# Minibinder swaps against a Bacillota HU family DNA-binding protein

The binder covered a stretch of beta strands and their connecting loops on the target, an HU family DNA-binding protein from Bacillota. This surface offered basic side chains and a tyrosine in one region, and proline, methionine and isoleucines in another. All structures and effects on binding were computed rather than measured, and may be mistaken.

Target sequence: MNKTALIQEVSEQFDTISKKDIDKIVSCVFEKMIETLSEGDTLEIAGFGKFVVNERKERMGINPMTMERICIPASKYVKFTSSKSLKDLVNK

Starting binder, 64 residues: MSKEELERVKEKMAEIAREKFGYSDEEAVMVVRALVATVKEDLEGDMDEDNALDYFEQYLELIQ

Modelled complex:
């Protein structure tokens, strides 16, 4: 299921709200989620899960083919952890 | 990540090394071991599979 299909299914639950307006609302929700995470903040949605921004430290590694030392630069990544209720529903 | 998850992730790393970067079977083993040894603390912590694979691809781009 992609974003377009999700919007279609959501819009089917509402008789008086156009699919166009549902699209705007859903898109705005994801836009705000992106803004929150891009600022390094945690995003927690009760009943769904938690998004955190974690860091990878700068590390010194090696190319095992050449034996050259290399610097692996620091970076960030987003990690999602499912809520207990979501985990339970997936395993029902 | 668990020991079982890490073993599955190592297999996928080796596949990326062979298929995307053209490494031989022996070379793929060498580069997987090298990164895993370097970042073992991160892999045993909160890092998930997708982010571990992304980290490995970045490492291969650095040494290529």
């Amino acid at each position: 299921m992609n974003k377009t299909a999700l919007i279609q299914e959501v819009s089917e639950q509402f008789d008086t709200i156009s699919k166009k307006d549902i699209d705007k609302i859903v898109s705005c929700v994801f836009e705000k989620m992106i803004e929150t995470l891009s600022e390094g903040d945690t995003l927690e949605i009760a009943g769904f899960g938690k998004f955190v921004v974690n860091e990878r430290k700068e590390r010194m590694g090696i190319n095992p083919m050449t034996m050259e030392r290399i610097c692996i630069p620091a970076s960030k990544y987003v990690k999602f952890t499912s809520s207990k209720s979501l985990k339970d529903l997936v395993n029902k | 990540m668990s020991k079982e998850e890490l073993e599955r992730v190592k297999e996928k790393m080796a596949e990326i090394a062979r298929e995307k970067f053209g490494y031989s079977d022996e070379e793929a083993v060498m580069v997987v071991r090298a990164l895993v040894a370097t970042v073992k603390e991160d892999l045993e912590g909160d890092m998930d599979e997708d982010n571990a694979l992304d980290y490995f691809e970045q490492y291969l781009e650095l040494i290529q």

At the start, the binder's second helix lay against target P64, M65 and R59. The following loop reached target R56, Y77 and K79, and the third helix ran from target V78 and R56 to I72, I70 and N63. Each mutant carried one swap and was compared with the template, meaning the best design up to that point.

Mutant 1. Swapping M to A at position 47, in the binder's loop, left predicted binding about the same. The methionine had rested against target R56 and Y77, whereas alanine only grazed target K79. Binder L43 took up packing on Y77, and the second helix traded some contacts for others. This rearrangement may have made up for the missing side chain. The starting design remained the template.

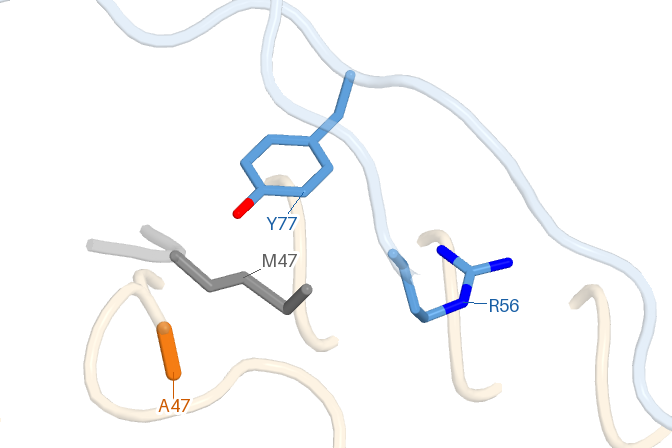
M to A at position 47 near target R56 and Y77, with the old side chain in gray, the new one in orange and target residues in blue. In every panel, a dashed line is a polar contact in that particular model; a bond that most other predictions lack is treated as absent in the text.

Mutant 2. The loop swap D to K at position 48 was computed to be unfavorable. The aspartate had only brushed target K79, and lysine found no lasting partner. Despite small gains elsewhere, binder D46 lost its backbone hydrogen bond to K79, M47 left target Y77, and N51 lost its bond to the backbone of target V78. The aspartate may have helped position its neighbors.

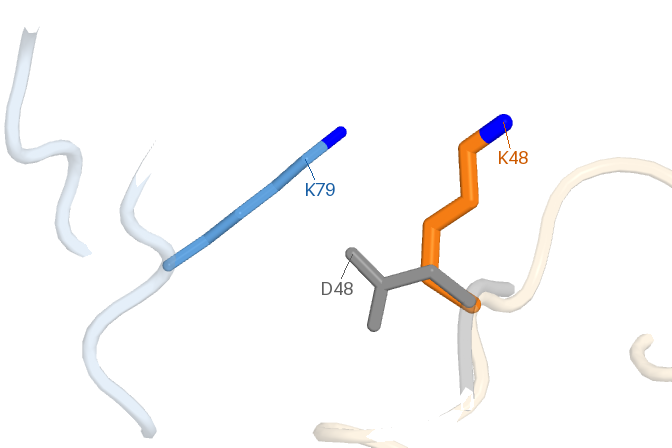
D to K at position 48 near target K79, with the old binder overlaid on the new pose.

Mutant 3. With L to K at position 62, in the third helix, the binder was predicted to bind worse. Leucine had packed against target I72, while lysine lay against target P73. Binder Q58 also lost its hydrogen bond to target R56, and the loop lost packing on target Y77 and K79. A charged side chain was probably a poorer match for this nonpolar patch.

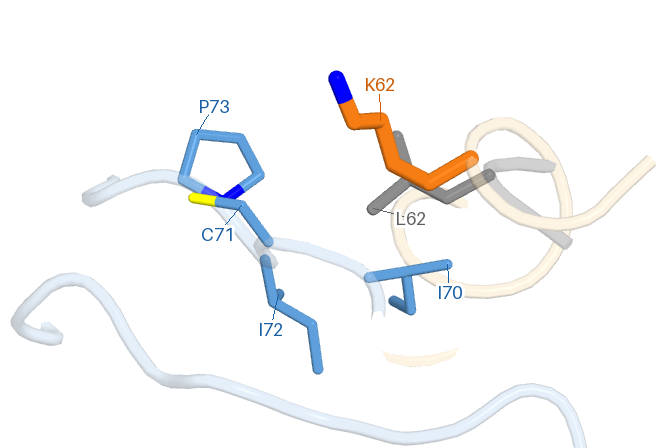
L to K at position 62, with target I70, C71, I72 and P73.

Mutant 4. Changing D to E at position 46, in the loop, gave a design inferior by the score. Aspartate had lain against target K79 and made a backbone hydrogen bond with it. Glutamate gained a salt bridge to K79 and a hydrogen bond to target Y77, but lacked the backbone bond. Binder M30 and V31 also left target P64, and V39 left target R59. The longer side chain may have won its new contacts at the expense of the overall fit.

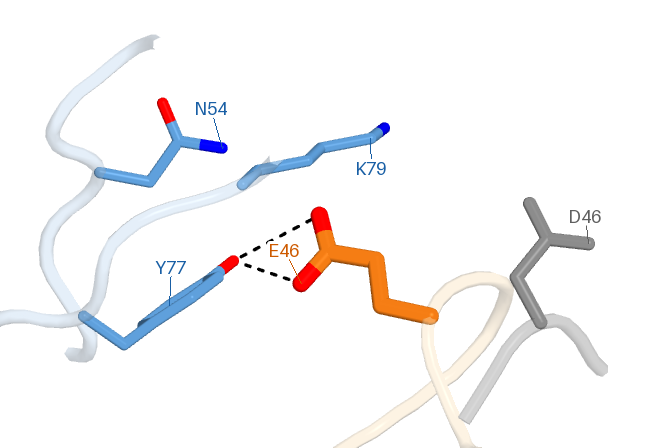
D to E at position 46 with target N54, Y77 and K79, the old binder superimposed on the new pose.

Mutant 5. I to D at position 63, near the end of the third helix, was predicted to weaken binding greatly. Isoleucine had packed against target N63 and I70 and formed a backbone hydrogen bond with N63. The mutant could not be placed reliably on the target, so its contacts were unknown. A carboxylate beside I70 would plausibly lose water without gaining a charged partner.

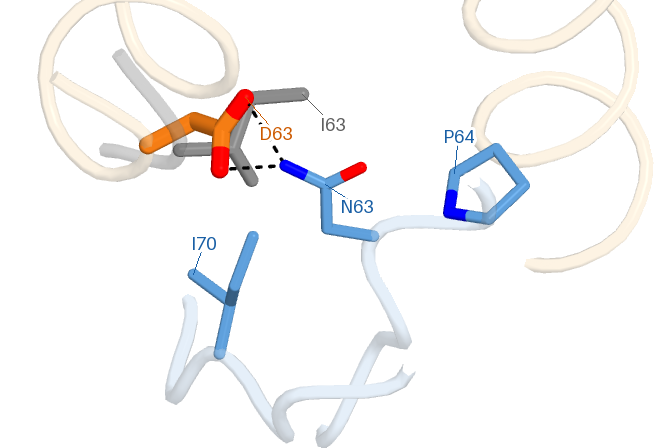
I to D at position 63, with target N63, P64 and I70.

Mutant 6. Replacing Y with D at position 55, also in the third helix, was computed to be strongly unfavorable. The tyrosine had lain against target R56 and I72, and the aspartate version yielded no trustworthy complex. An acid might seem a natural partner for arginine, but the site apparently needed the broad surface of a ring.

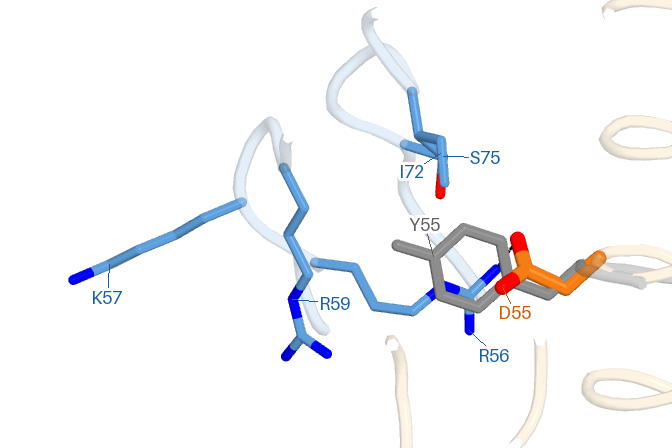
Y to D at position 55, with target R56, K57, R59, I72 and S75.

Mutant 7. I to L at position 63 made little difference to predicted binding, and the template was kept. Leucine preserved the packing on target N63 and I70, though not the backbone hydrogen bond. Set beside the aspartate result, this suggested that nonpolar bulk mattered more here than exact branching.

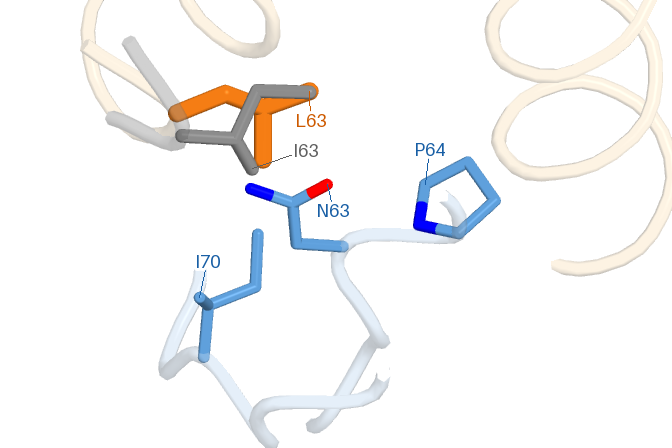
I to L at position 63, with target N63, P64 and I70.

Mutant 8. In the second helix, M to L at position 30 was about level with the template by the score and was not adopted. Both side chains rested on target P64 and M65. Leucine, similar in size and also nonpolar, seemed to cover the same patch.

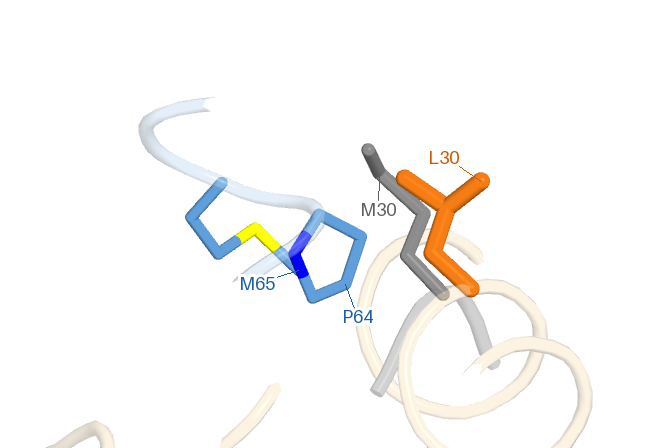
M to L at position 30, with target P64 and M65.

Mutant 9. The binder with N to K at position 51, in the third helix, was predicted to bind far worse. Asparagine had hydrogen bonded to the backbone of target V78, packed on target Y77 and made a backbone hydrogen bond with target R56. With lysine, no dependable binding position emerged. A short amide can both donate and accept hydrogen bonds at a strand edge. Lysine probably could not reproduce that geometry, and it brought positive charge to an already basic area.

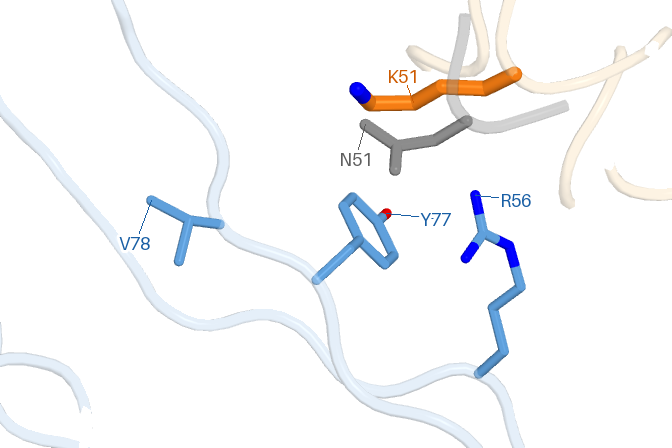
N to K at position 51, with target R56, Y77 and V78.

Mutant 10. Y to W at position 55 was superior by the score and became the template. Tyrosine had contacted target R56 and I72, while tryptophan packed against target R56 and R59. A large aromatic ring suits arginine, offering a face for both its aliphatic stem and its flat, charged tip. That would explain this gain as well as the earlier loss with aspartate.

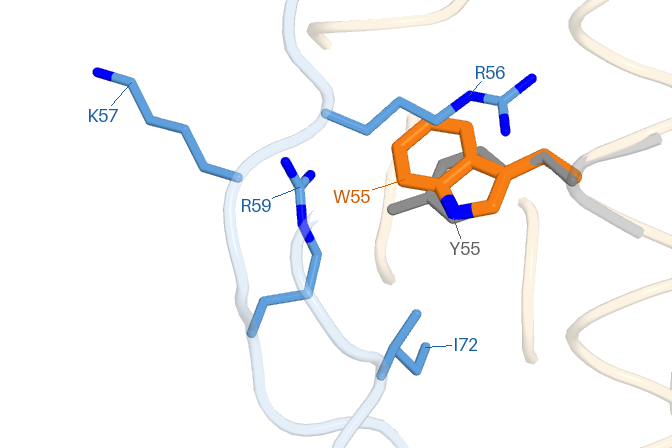
Y to W at position 55, with target R56, K57, R59 and I72.

Mutant 11. Swapping D to Q at position 46 was predicted to weaken binding. In the current template, the aspartate held target K79 through a salt bridge, packing and a backbone hydrogen bond. Glutamine made only glancing contact with it, and binder W55 came away from target R59. Since glutamate had kept the charge and also fared worse, the short reach of aspartate probably mattered too.

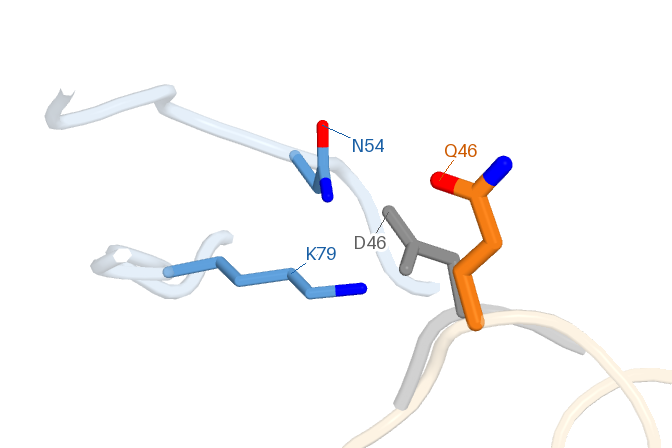
D to Q at position 46, with target N54 and K79.

Mutant 12. M to R at position 30 was computed to be roughly neutral, so the template stood. Arginine packed on target P64 and M65 as methionine had, presumably with its aliphatic stem while the charge stayed in solvent. Together with the leucine result, this marked the position as tolerant.

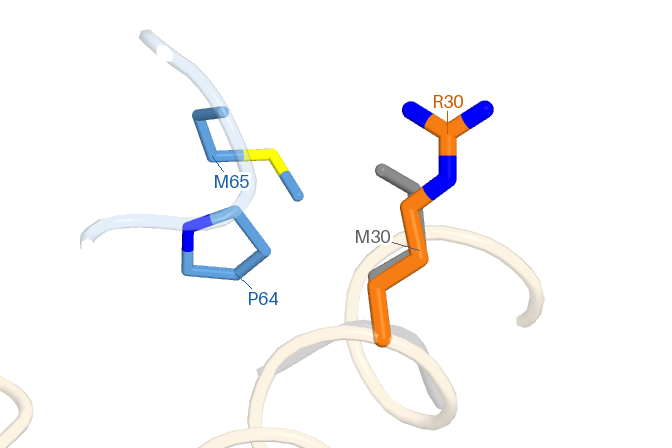
M to R at position 30, with target P64 and M65.

Mutant 13. In the third helix, Q to V at position 58 was inferior by the score. Glutamine had only skimmed target R56 and S75, valine still skimmed R56, and binder M47 gained packing on R56. These contacts did not explain the loss. One possible cause was that beta-branched valine sits poorly in helices.

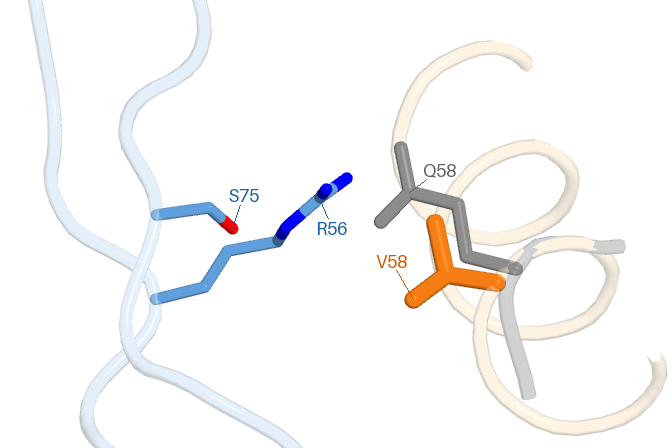
Q to V at position 58, with target R56 and S75.

Mutant 14. M to E at position 47 was predicted to strengthen binding, and this design, which retained W55, became the template. Methionine had packed on target Y77. Glutamate kept that packing and added a hydrogen bond to Y77 and a salt bridge to target R56. Binder D54 gave up its own salt bridge to R56, while D46 gained a hydrogen bond to target N54. Alanine had suggested that methionine contributed little, and an acid appeared to make better use of these polar neighbors.

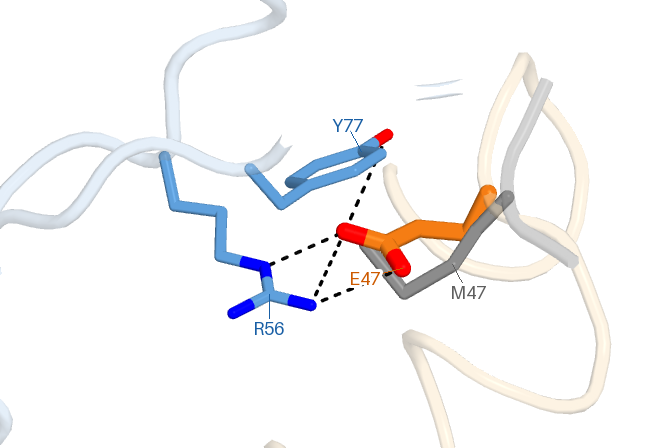
M to E at position 47, with target R56 and Y77.

Mutant 15. Exchanging D for L at position 48 was computed to be highly unfavorable. Leucine made no stable contact with the target, where aspartate had lightly touched K79. The larger change was next door: binder D46 lost its hydrogen bond to target N54 and its backbone bond to K79, and E47 lost its hydrogen bond to target Y77. As with lysine, the swap seemed to unsettle the loop.

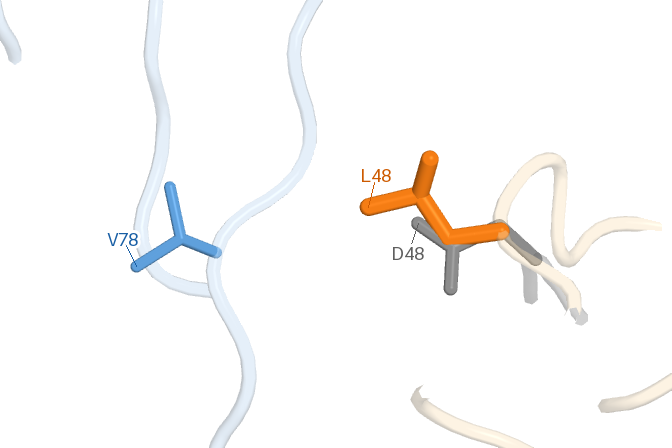
D to L at position 48 near target V78, with the old binder overlaid on the new pose.

Mutant 16. A to P at position 34, within the second helix, was predicted to weaken binding severely. Alanine had sat against target P64, and the proline mutant gave no credible docked structure. Proline lacks the amide hydrogen needed for helical hydrogen bonding, so it probably distorted the helix that faced target P64, M65 and R59.

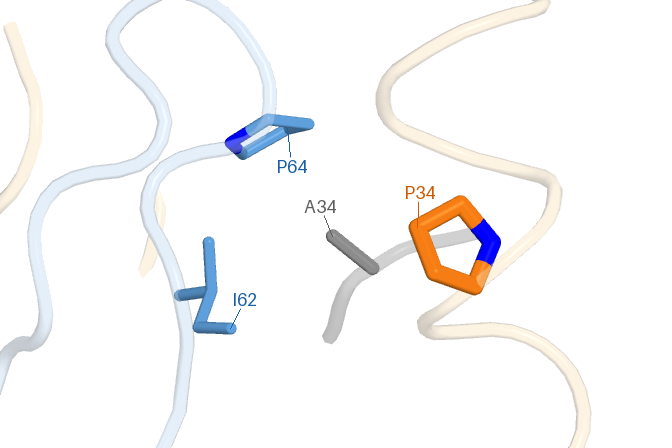
A to P at position 34, with target I62 and P64.

Mutant 17. With D to T at position 48, the binder was predicted to bind worse. Threonine lost the aspartate's slight contact with target K79 and found no steady replacement. Binder D46 again lost its backbone hydrogen bond to K79, as it had with lysine and leucine here. Being small and polar was apparently not enough, and aspartate may have shaped the loop or supplied useful charge near the basic surface.

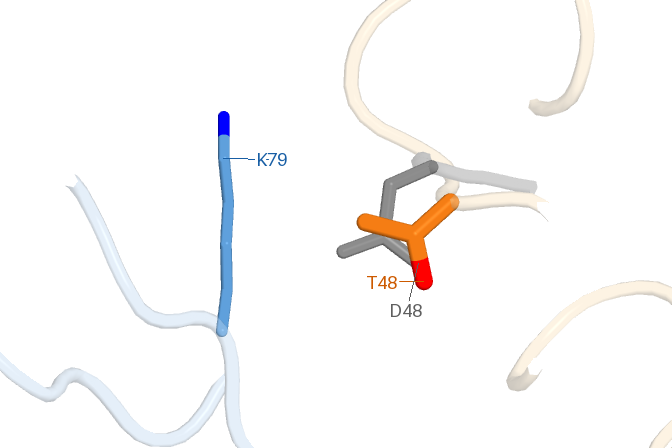
D to T at position 48, with target K79.

Mutant 18. A to G at position 52, in the third helix, was far inferior by the score. Alanine had been in marginal contact with target R56, and glycine had no consistent partner. Binder L62 regained target I72, but N51 lost its bond to the target V78 backbone, D46 lost target N54, and V39 left target R59. Glycine probably loosened the helix right beside N51.

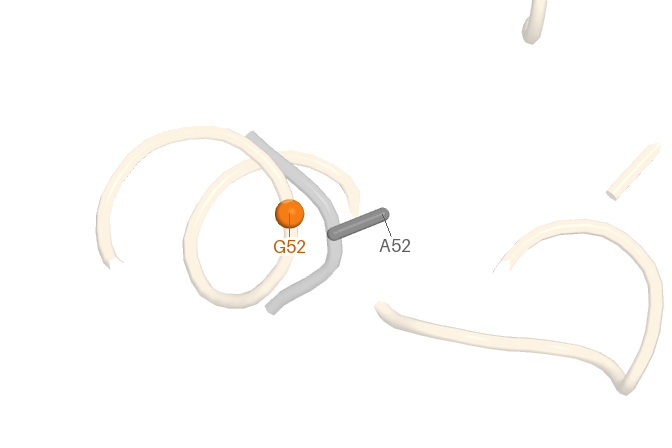
A to G at position 52, with no target residue close enough to be drawn.

The best design overall was mutant 14, carrying Y to W at position 55 and M to E at position 47. It was predicted to bind far better than the starting design, and its interface was modelled with confidence.

Final binder: MSKEELERVKEKMAEIAREKFGYSDEEAVMVVRALVATVKEDLEGDEDEDNALDWFEQYLELIQ

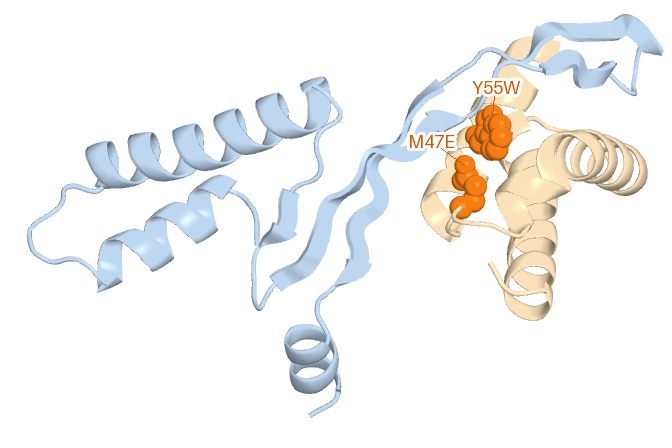
The final complex, with the target in pale blue, the binder in pale orange and the side chains that differ from the start as orange spheres.

For this target, the predictions favored acidic and aromatic partners for the basic strand surface. On the binder, that meant a short acid at position 46 for target K79, glutamate at 47 for target R56 and Y77, asparagine at 51 for the target V78 backbone, and tryptophan at 55 against target R56 and R59. Position 63 needed a nonpolar side chain against target I70, with isoleucine or leucine serving, while position 30 accepted methionine, leucine or arginine over target P64 and M65. Binder D42, paired with target R59, and Y59, bonded to the target I62 backbone, also belonged to the interface but were never varied.

The predictions also favored keeping binder D48, A52 and Q58, although they hardly touched the target. The swaps to avoid were lysine at 51 or 62, aspartate at 55 or 63, longer side chains at 46, and residues that suit helices poorly, as with proline at 34, glycine at 52 and valine at 58.